Client: The target is an excisionase-family DNA-binding protein from unclassified Frankia.

Target sequence: MAIPRLADAGPPPVLHSPEGGARQLGISRAQMFKLLATGEVASVKIGRLRRIPHGSLVAYVERLQTEQGAA

Starting nanobody: EVQLVESGGGLVRAGGSLRLSCAASLRSPSLDIEFMGWFRQDPGKEREFVAAILWSDGITSYPDSVKGRFTISKDNARNAVYLQMNNLKPEDTAVYYCAVDALYGVGGQQYDYWGQGTQVTVSS

Here is the predicted structure of the unmutated complex.
Amino acid sequence: MAIPRLADAGPPPVLHSPEGGARQLGISRAQMFKLLATGEVASVKIGRLRRIPHGSLVAYVERLQTEQGAA
Amino acid sequence: EVQLVESGGGLVRAGGSLRLSCAASLRSPSLDIEFMGWFRQDPGKEREFVAAILWSDGITSYPDSVKGRFTISKDNARNAVYLQMNNLKPEDTAVYYCAVDALYGVGGQQYDYWGQGTQVTVSS
């Protein structure tokens, strides 16, 4: 029997791949790249790798909540 | 290092069209383009995103202000992008900059390399 999700490991990664960040937001890979291209989600580069700090995902969600709440 | 050469700017009447070109010259074999884009800026204002294209898949992005009027395209063999601008309006007047977001950069910011800019002026 597979180990239940509730018993799984520790905190989320400090940095996400673009694909991993898209999964965290519940959006497609294509939509994530649009957010990266516009700068709405900030990223960093490590050699050939583009990585998304976990905080960038949180900040994006917070901005969406603020915009919807301010309406 | 990357050198960018823009061309195609000029003076046009409202309703007209222009096509901008930008070619990237890659000096390091370890640098790969991830996306290229166009930005524009009027004197005294902040730089505005205009268009971007993902180099691998051709996925494009535009703000609402230009969507349906501007089209970005690419030529992978030439490391070039083009911006077709149709139904131009006086508010499209700006200096247009080509920008490259390359992998293997020093790290940090999006869009590591920028062109010198080309003036687009739309008269009423």

Consultant: Every structure and binding effect discussed here is a computed prediction, not a measurement.

Client: Numbering each chain sequentially, the first nanobody design is F35N/D101N. What happens?

Consultant: Binder Phe35 rests against target Leu36, Ala37 and Arg50, while binder Asp101 forms salt bridges with target Lys45 and Arg50. Predicted affinity falls, so the starting design remains the parent sequence. No reliable binding geometry emerges, and either the lost ring or the lost charge could be responsible.

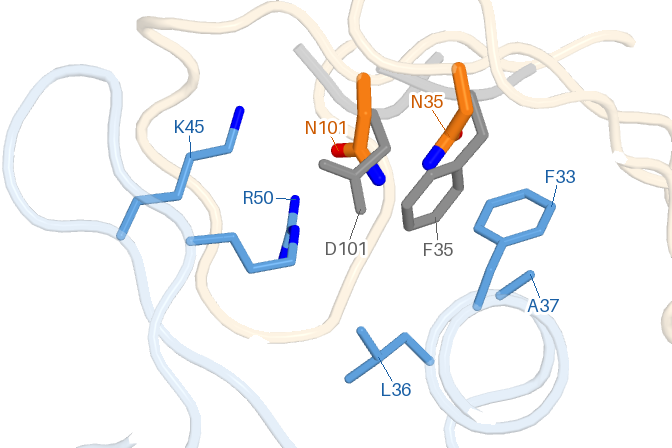
F35N/D101N, with old side chains in gray, new ones in orange, and target Phe33, Leu36, Ala37, Lys45 and Arg50 in blue. In every panel, a dashed line is a polar contact in that particular model; the text counts only contacts that most of the models share.

Client: What about F35Q/D112I?

Consultant: This replaces the same ring along with binder Asp112, which pairs with target Lys45. Predicted binding is much weaker, and neither replacement is kept. The binder's placement is again uncertain, and the two effects cannot be separated.

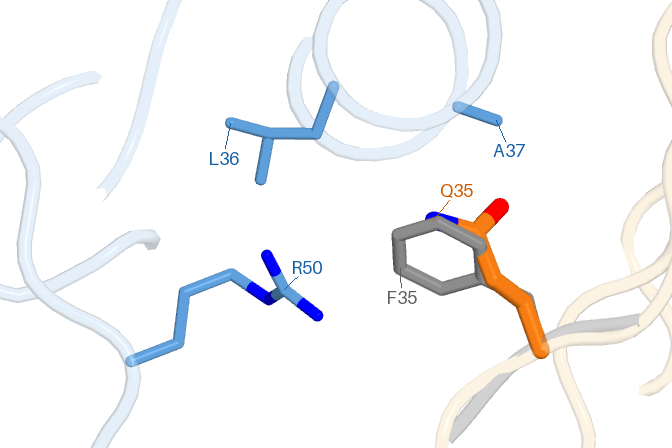
F35Q laid onto the parent's pose, beside target Leu36, Ala37 and Arg50.

Client: And E34D/Y111W?

Consultant: Binder Glu34 lies against target Arg50 in a salt bridge; binder Tyr111 contacts target Ala37 and hydrogen-bonds to its backbone. Predicted affinity rises, making this the parent sequence. Asp34 keeps the salt bridge, and Trp111 keeps both interactions. A shorter acid or a broader ring may fit better, but neither earns the credit alone.

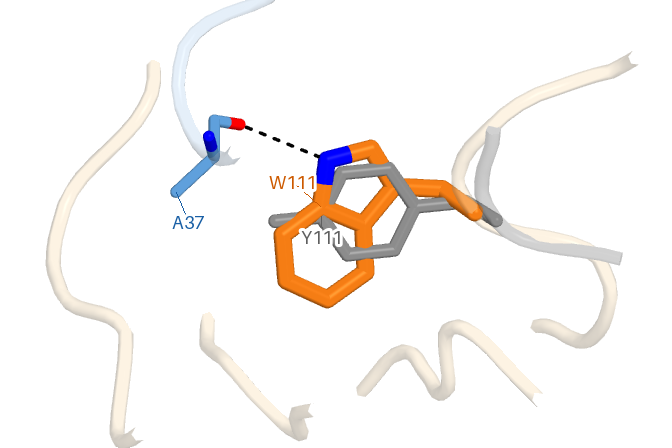
Y111W beside target Ala37.

Client: What does S30T/D32V do?

Consultant: In CDR1, Ser30 has no lasting target contact, and Asp32 pairs with target Arg48. The combination is predicted to be beneficial and is carried forward. Thr30 gains no steady partner and Val32 only grazes Arg48, but binder Leu103 and Gln109 gain contacts with target Lys45. The benefit may therefore be indirect.

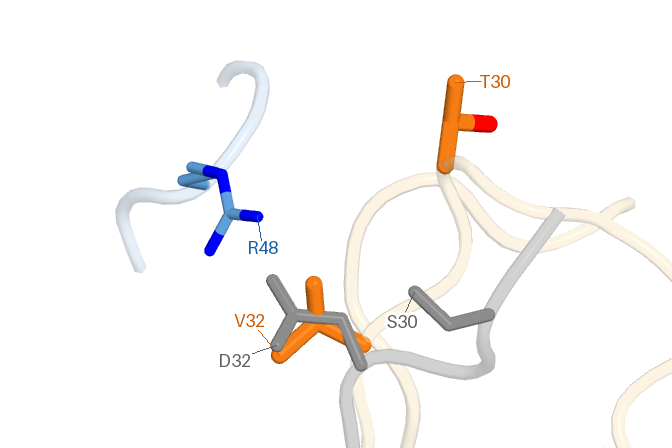
S30T/D32V with target Arg48.

Client: How does Y104N fare?

Consultant: Tyr104 in CDR3 leans on the target loop at Gly47 and Arg48. Predicted binding is improved, and Asn104 joins the parent sequence. It retains both contacts and adds a backbone-to-backbone hydrogen bond with Gly47, while binder Phe35 picks up target Leu36. The smaller residue may let the two backbones align.

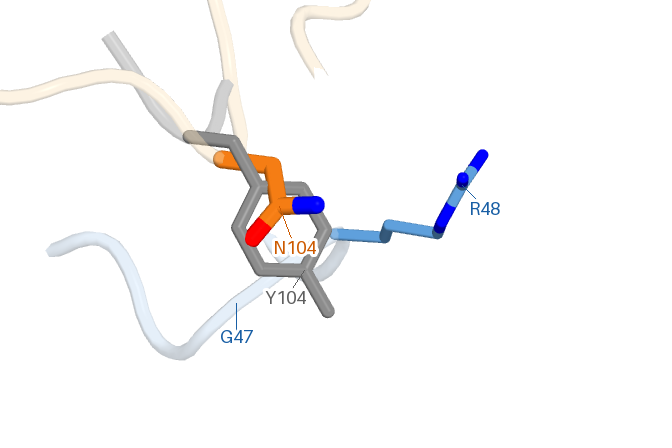
Y104N beside target Gly47 and Arg48.

Client: What follows from L54W?

Consultant: Leu54 in CDR2 touches Phe33 on a target helix. This design is expected to be a stronger binder and becomes the parent sequence. Trp54 reaches both Phe33 and target Pro18, suggesting that its large ring covers more nonpolar surface. Binder Gln110 also gains hydrogen bonds to target Arg50 and the backbone of target Ser43.

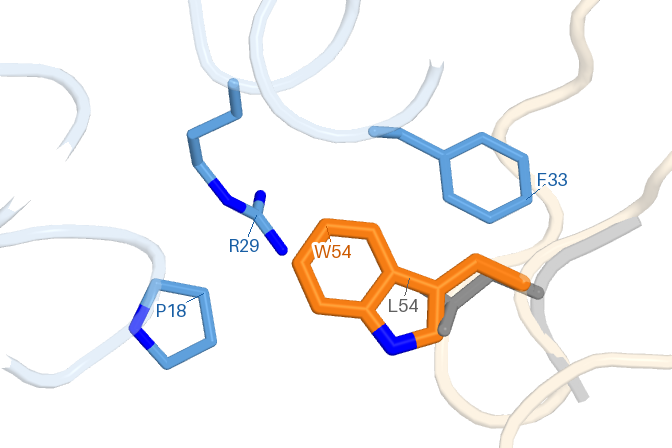
L54W with target Pro18, Arg29 and Phe33.

Client: And W54F at the same position?

Consultant: Binder Trp54 spans target Pro18 and Phe33. Predicted affinity falls sharply, so tryptophan stays. Phe54 reaches only Phe33, binder Gln110 trades its new hydrogen bonds for one to the target Leu36 backbone, and binder Leu103 leaves target Arg50. Reach seems to matter here, since neither leucine nor phenylalanine extends to Pro18.

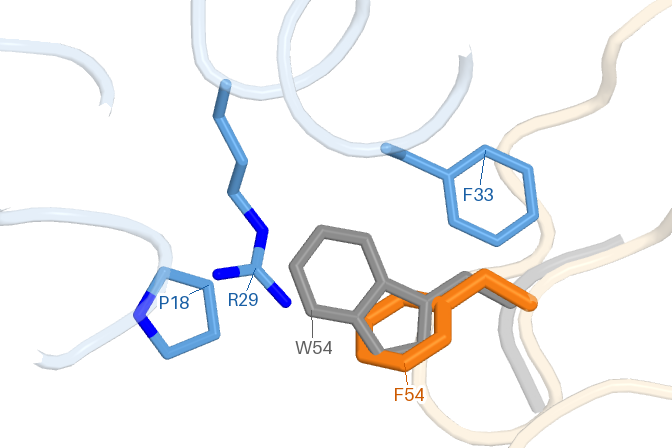
W54F with target Pro18, Arg29 and Phe33.

Client: What about I53L next door?

Consultant: Binder Ile53 only brushes target Phe33. Predicted binding is essentially unchanged, and the parent sequence stands. Leu53 is just as peripheral, which probably explains why a similar side chain is tolerated.

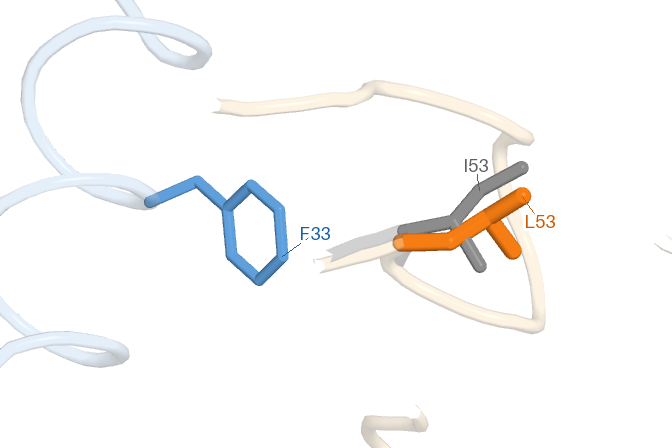
I53L near target Phe33.

Client: How does F35I turn out?

Consultant: Binder Phe35 now sits among target Phe33, Leu36 and Arg50. The replacement is predicted to be strongly deleterious and is dropped. Ile35 makes only a glancing contact with Arg50, and binder Trp54 shifts from target Pro18 toward Leu36 and Arg50. A branched hydrophobic side chain apparently cannot stand in for the flat ring.

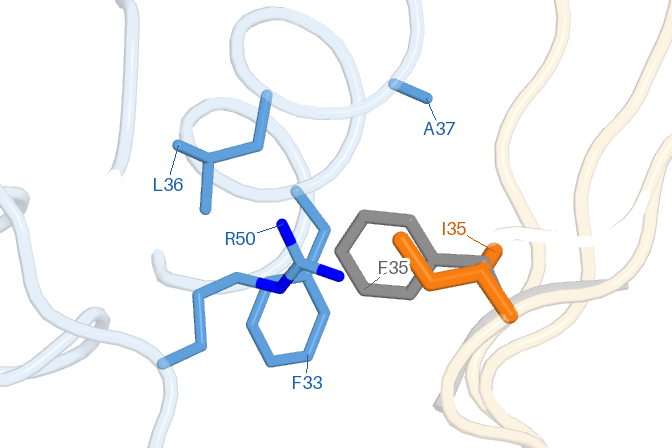
F35I with target Phe33, Leu36, Ala37 and Arg50.

Client: What happens with W111Q?

Consultant: Trp111 in CDR3 lies against target Ala37 and hydrogen-bonds to its backbone. Predicted binding is greatly reduced, so Trp111 remains. There is no dependable pose to inspect. Glutamine can also donate a hydrogen bond, which suggests that the aromatic surface shared by tyrosine and tryptophan matters.

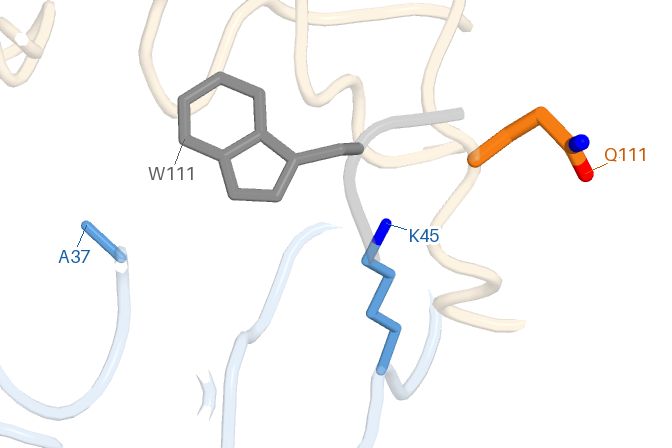
W111Q laid onto the parent's pose, near target Ala37 and Lys45.

Client: And A52L/T60N?

Consultant: In CDR2, Ala52 sits against target Phe33, which Thr60 hardly reaches. This design is expected to be a much weaker binder and is set aside. Leu52 contacts target Ala37 instead, and Asn60 has no stable partner. Binder Trp54 loses target Pro18, and binder Ser61 loses target Phe33. Crowding by leucine is plausible, though its effect is not isolated.

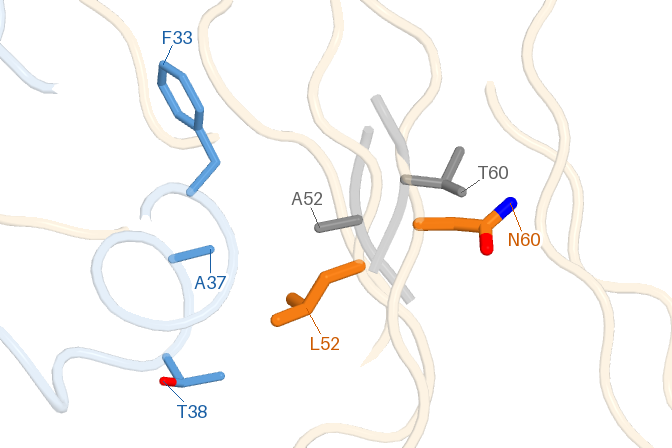
A52L/T60N with target Phe33, Ala37 and Thr38.

Client: What does G108D change?

Consultant: Gly108 in CDR3 skims target Lys45. The replacement is predicted to be neutral and is not adopted. Asp108 lightly touches target Val44 and Lys45 without forming a salt bridge, so merely placing an acid near a lysine seems insufficient.

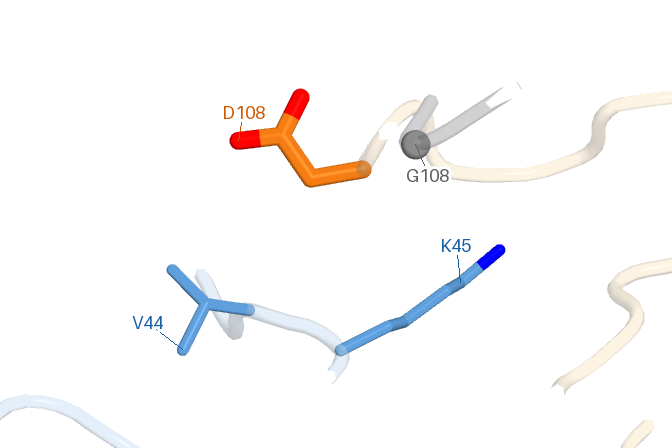
G108D near target Val44 and Lys45.

Client: How about D57E?

Consultant: Asp57 in CDR2 forms a salt bridge with target Arg29. Predicted binding is stronger, and Glu57 enters the parent sequence. It keeps the bridge but also approaches the like-charged target Glu19. Extra length might improve the pairing, although the contacts do not clearly explain the gain.

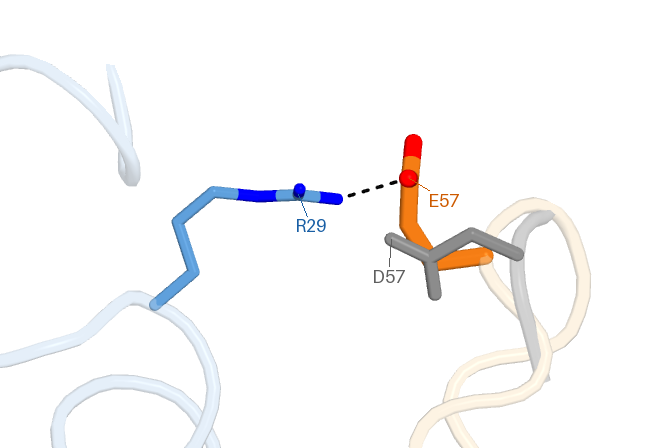
D57E beside target Arg29.

Client: What is the effect of D34N/D112K?

Consultant: Binder Asp34 and Asp112 pair with target Arg50 and Lys45, respectively. Predicted affinity falls steeply, and both acids stay. No trustworthy complex emerges, but neutralizing one charge and reversing another probably suits this positive patch poorly.

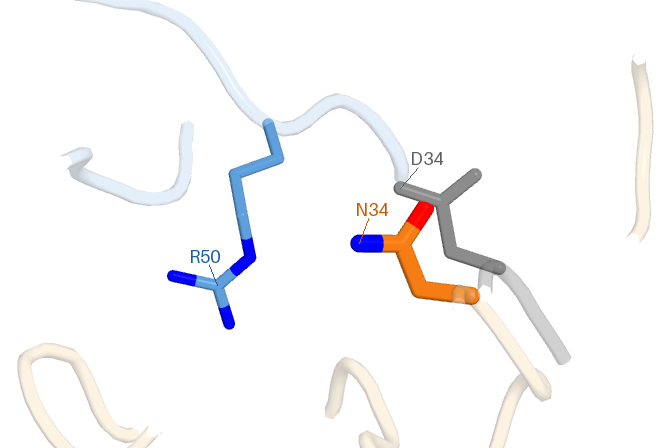
D34N beside target Arg50.

Client: And F35A/I53V?

Consultant: Binder Phe35 contacts target Phe33, Leu36 and Arg50, while binder Ile53 grazes Phe33. Predicted binding is reduced, leaving the parent sequence as it is. Neither new residue holds a target contact. Binder Trp54 moves from target Pro18 toward Leu36 and Ala37, perhaps partly filling the vacated space, and binder Glu57 loses its salt bridge.

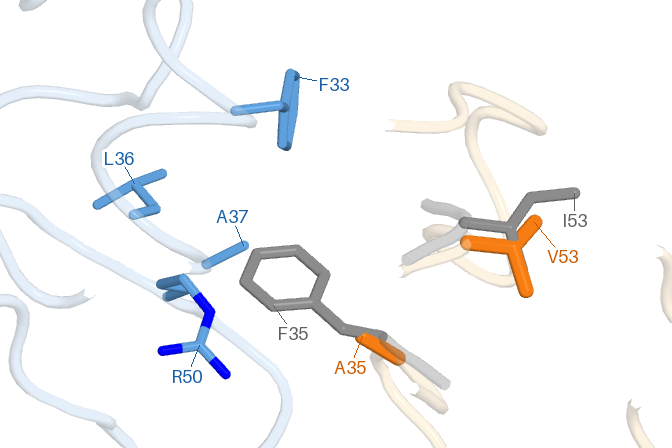
F35A/I53V with target Phe33, Leu36, Ala37 and Arg50.

Client: What comes of S61I?

Consultant: Ser61 in CDR2 lies against target Phe33 and Lys34. Predicted binding is far weaker, so serine is retained. Ile61 touches the same residues, but binder Tyr62 loses its backbone hydrogen bond to Lys34, and binder Phe49 and Ile59 lose target Ala37 and Arg29, respectively. The added bulk probably displaces its neighbors from the helix.

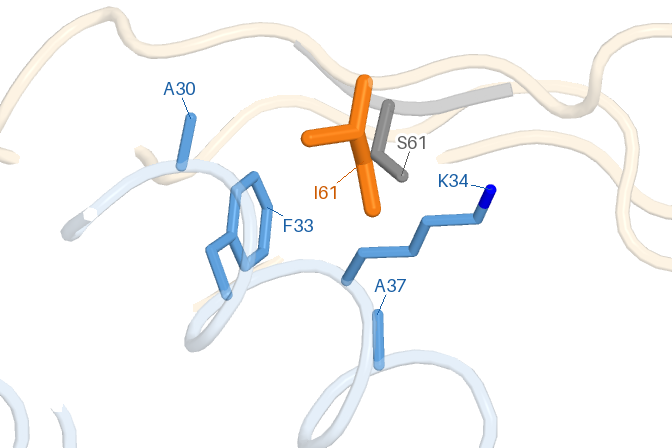
S61I with target Ala30, Phe33, Lys34 and Ala37.

Client: What about D34E/N104Y?

Consultant: Both restore starting residues. Binder Asp34 pairs with target Arg50, and binder Asn104 shares a backbone hydrogen bond with target Gly47. The pair is predicted to be strongly deleterious and is not kept. Glu34 preserves the salt bridge, but Tyr104 lacks the backbone bond, and binder Leu103 loses Arg50. This agrees with the Y104N result, while position 34's share remains unclear.

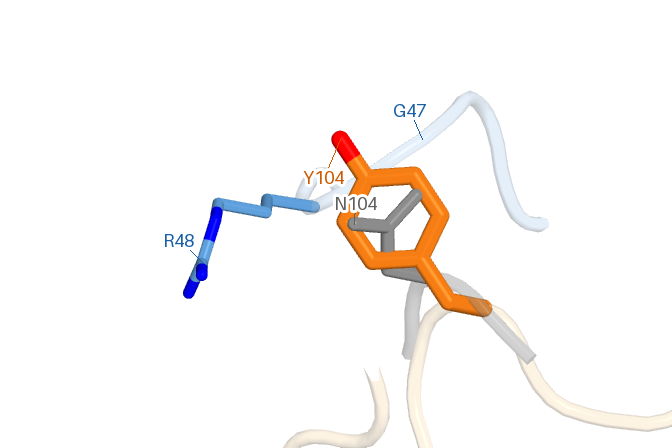
N104Y beside target Gly47 and Arg48.

Client: Which design is best overall?

Consultant: The one carrying S30T/D32V/E34D/L54W/D57E/Y104N/Y111W. Its predicted binding is far stronger than the starting nanobody's, and its interface is modelled with confidence.

Final sequence: EVQLVESGGGLVRAGGSLRLSCAASLRSPTLVIDFMGWFRQDPGKEREFVAAIWWSEGITSYPDSVKGRFTISKDNARNAVYLQMNNLKPEDTAVYYCAVDALNGVGGQQWDYWGQGTQVTVSS

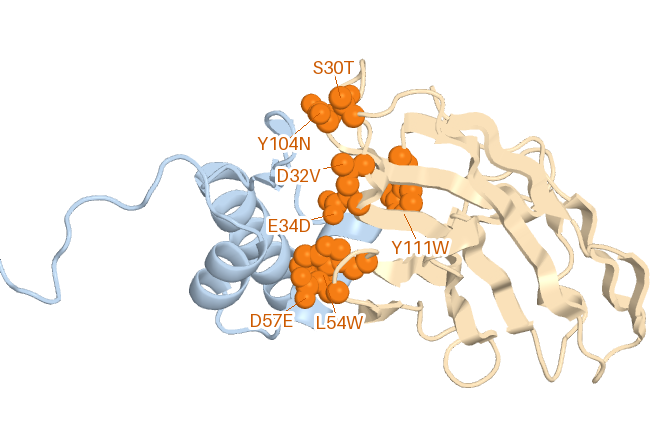
The final complex, with the target pale blue, the binder pale orange and side chains that differ from the start as orange spheres.

Client: What does this target want from a binder?

Consultant: The predictions favor aromatic side chains against its helices: binder Phe35 on target Phe33 and Leu36, binder Trp54 across target Pro18 and Phe33, and a ring such as binder Trp111 on target Ala37. They also favor acids at binder positions 34, 101 and 112 facing target Lys45 and Arg50, although that evidence comes from paired replacements. Binder Glu57 suits target Arg29, and binder Asn104 suits the target loop at Gly47.

Binder positions 53 and 108 appear to tolerate some change. The predictions argue against adding bulk at binder Ser61 and probably Ala52, stripping charge from the acidic cluster, or shrinking the aromatic side chains at binder positions 35, 54 and 111.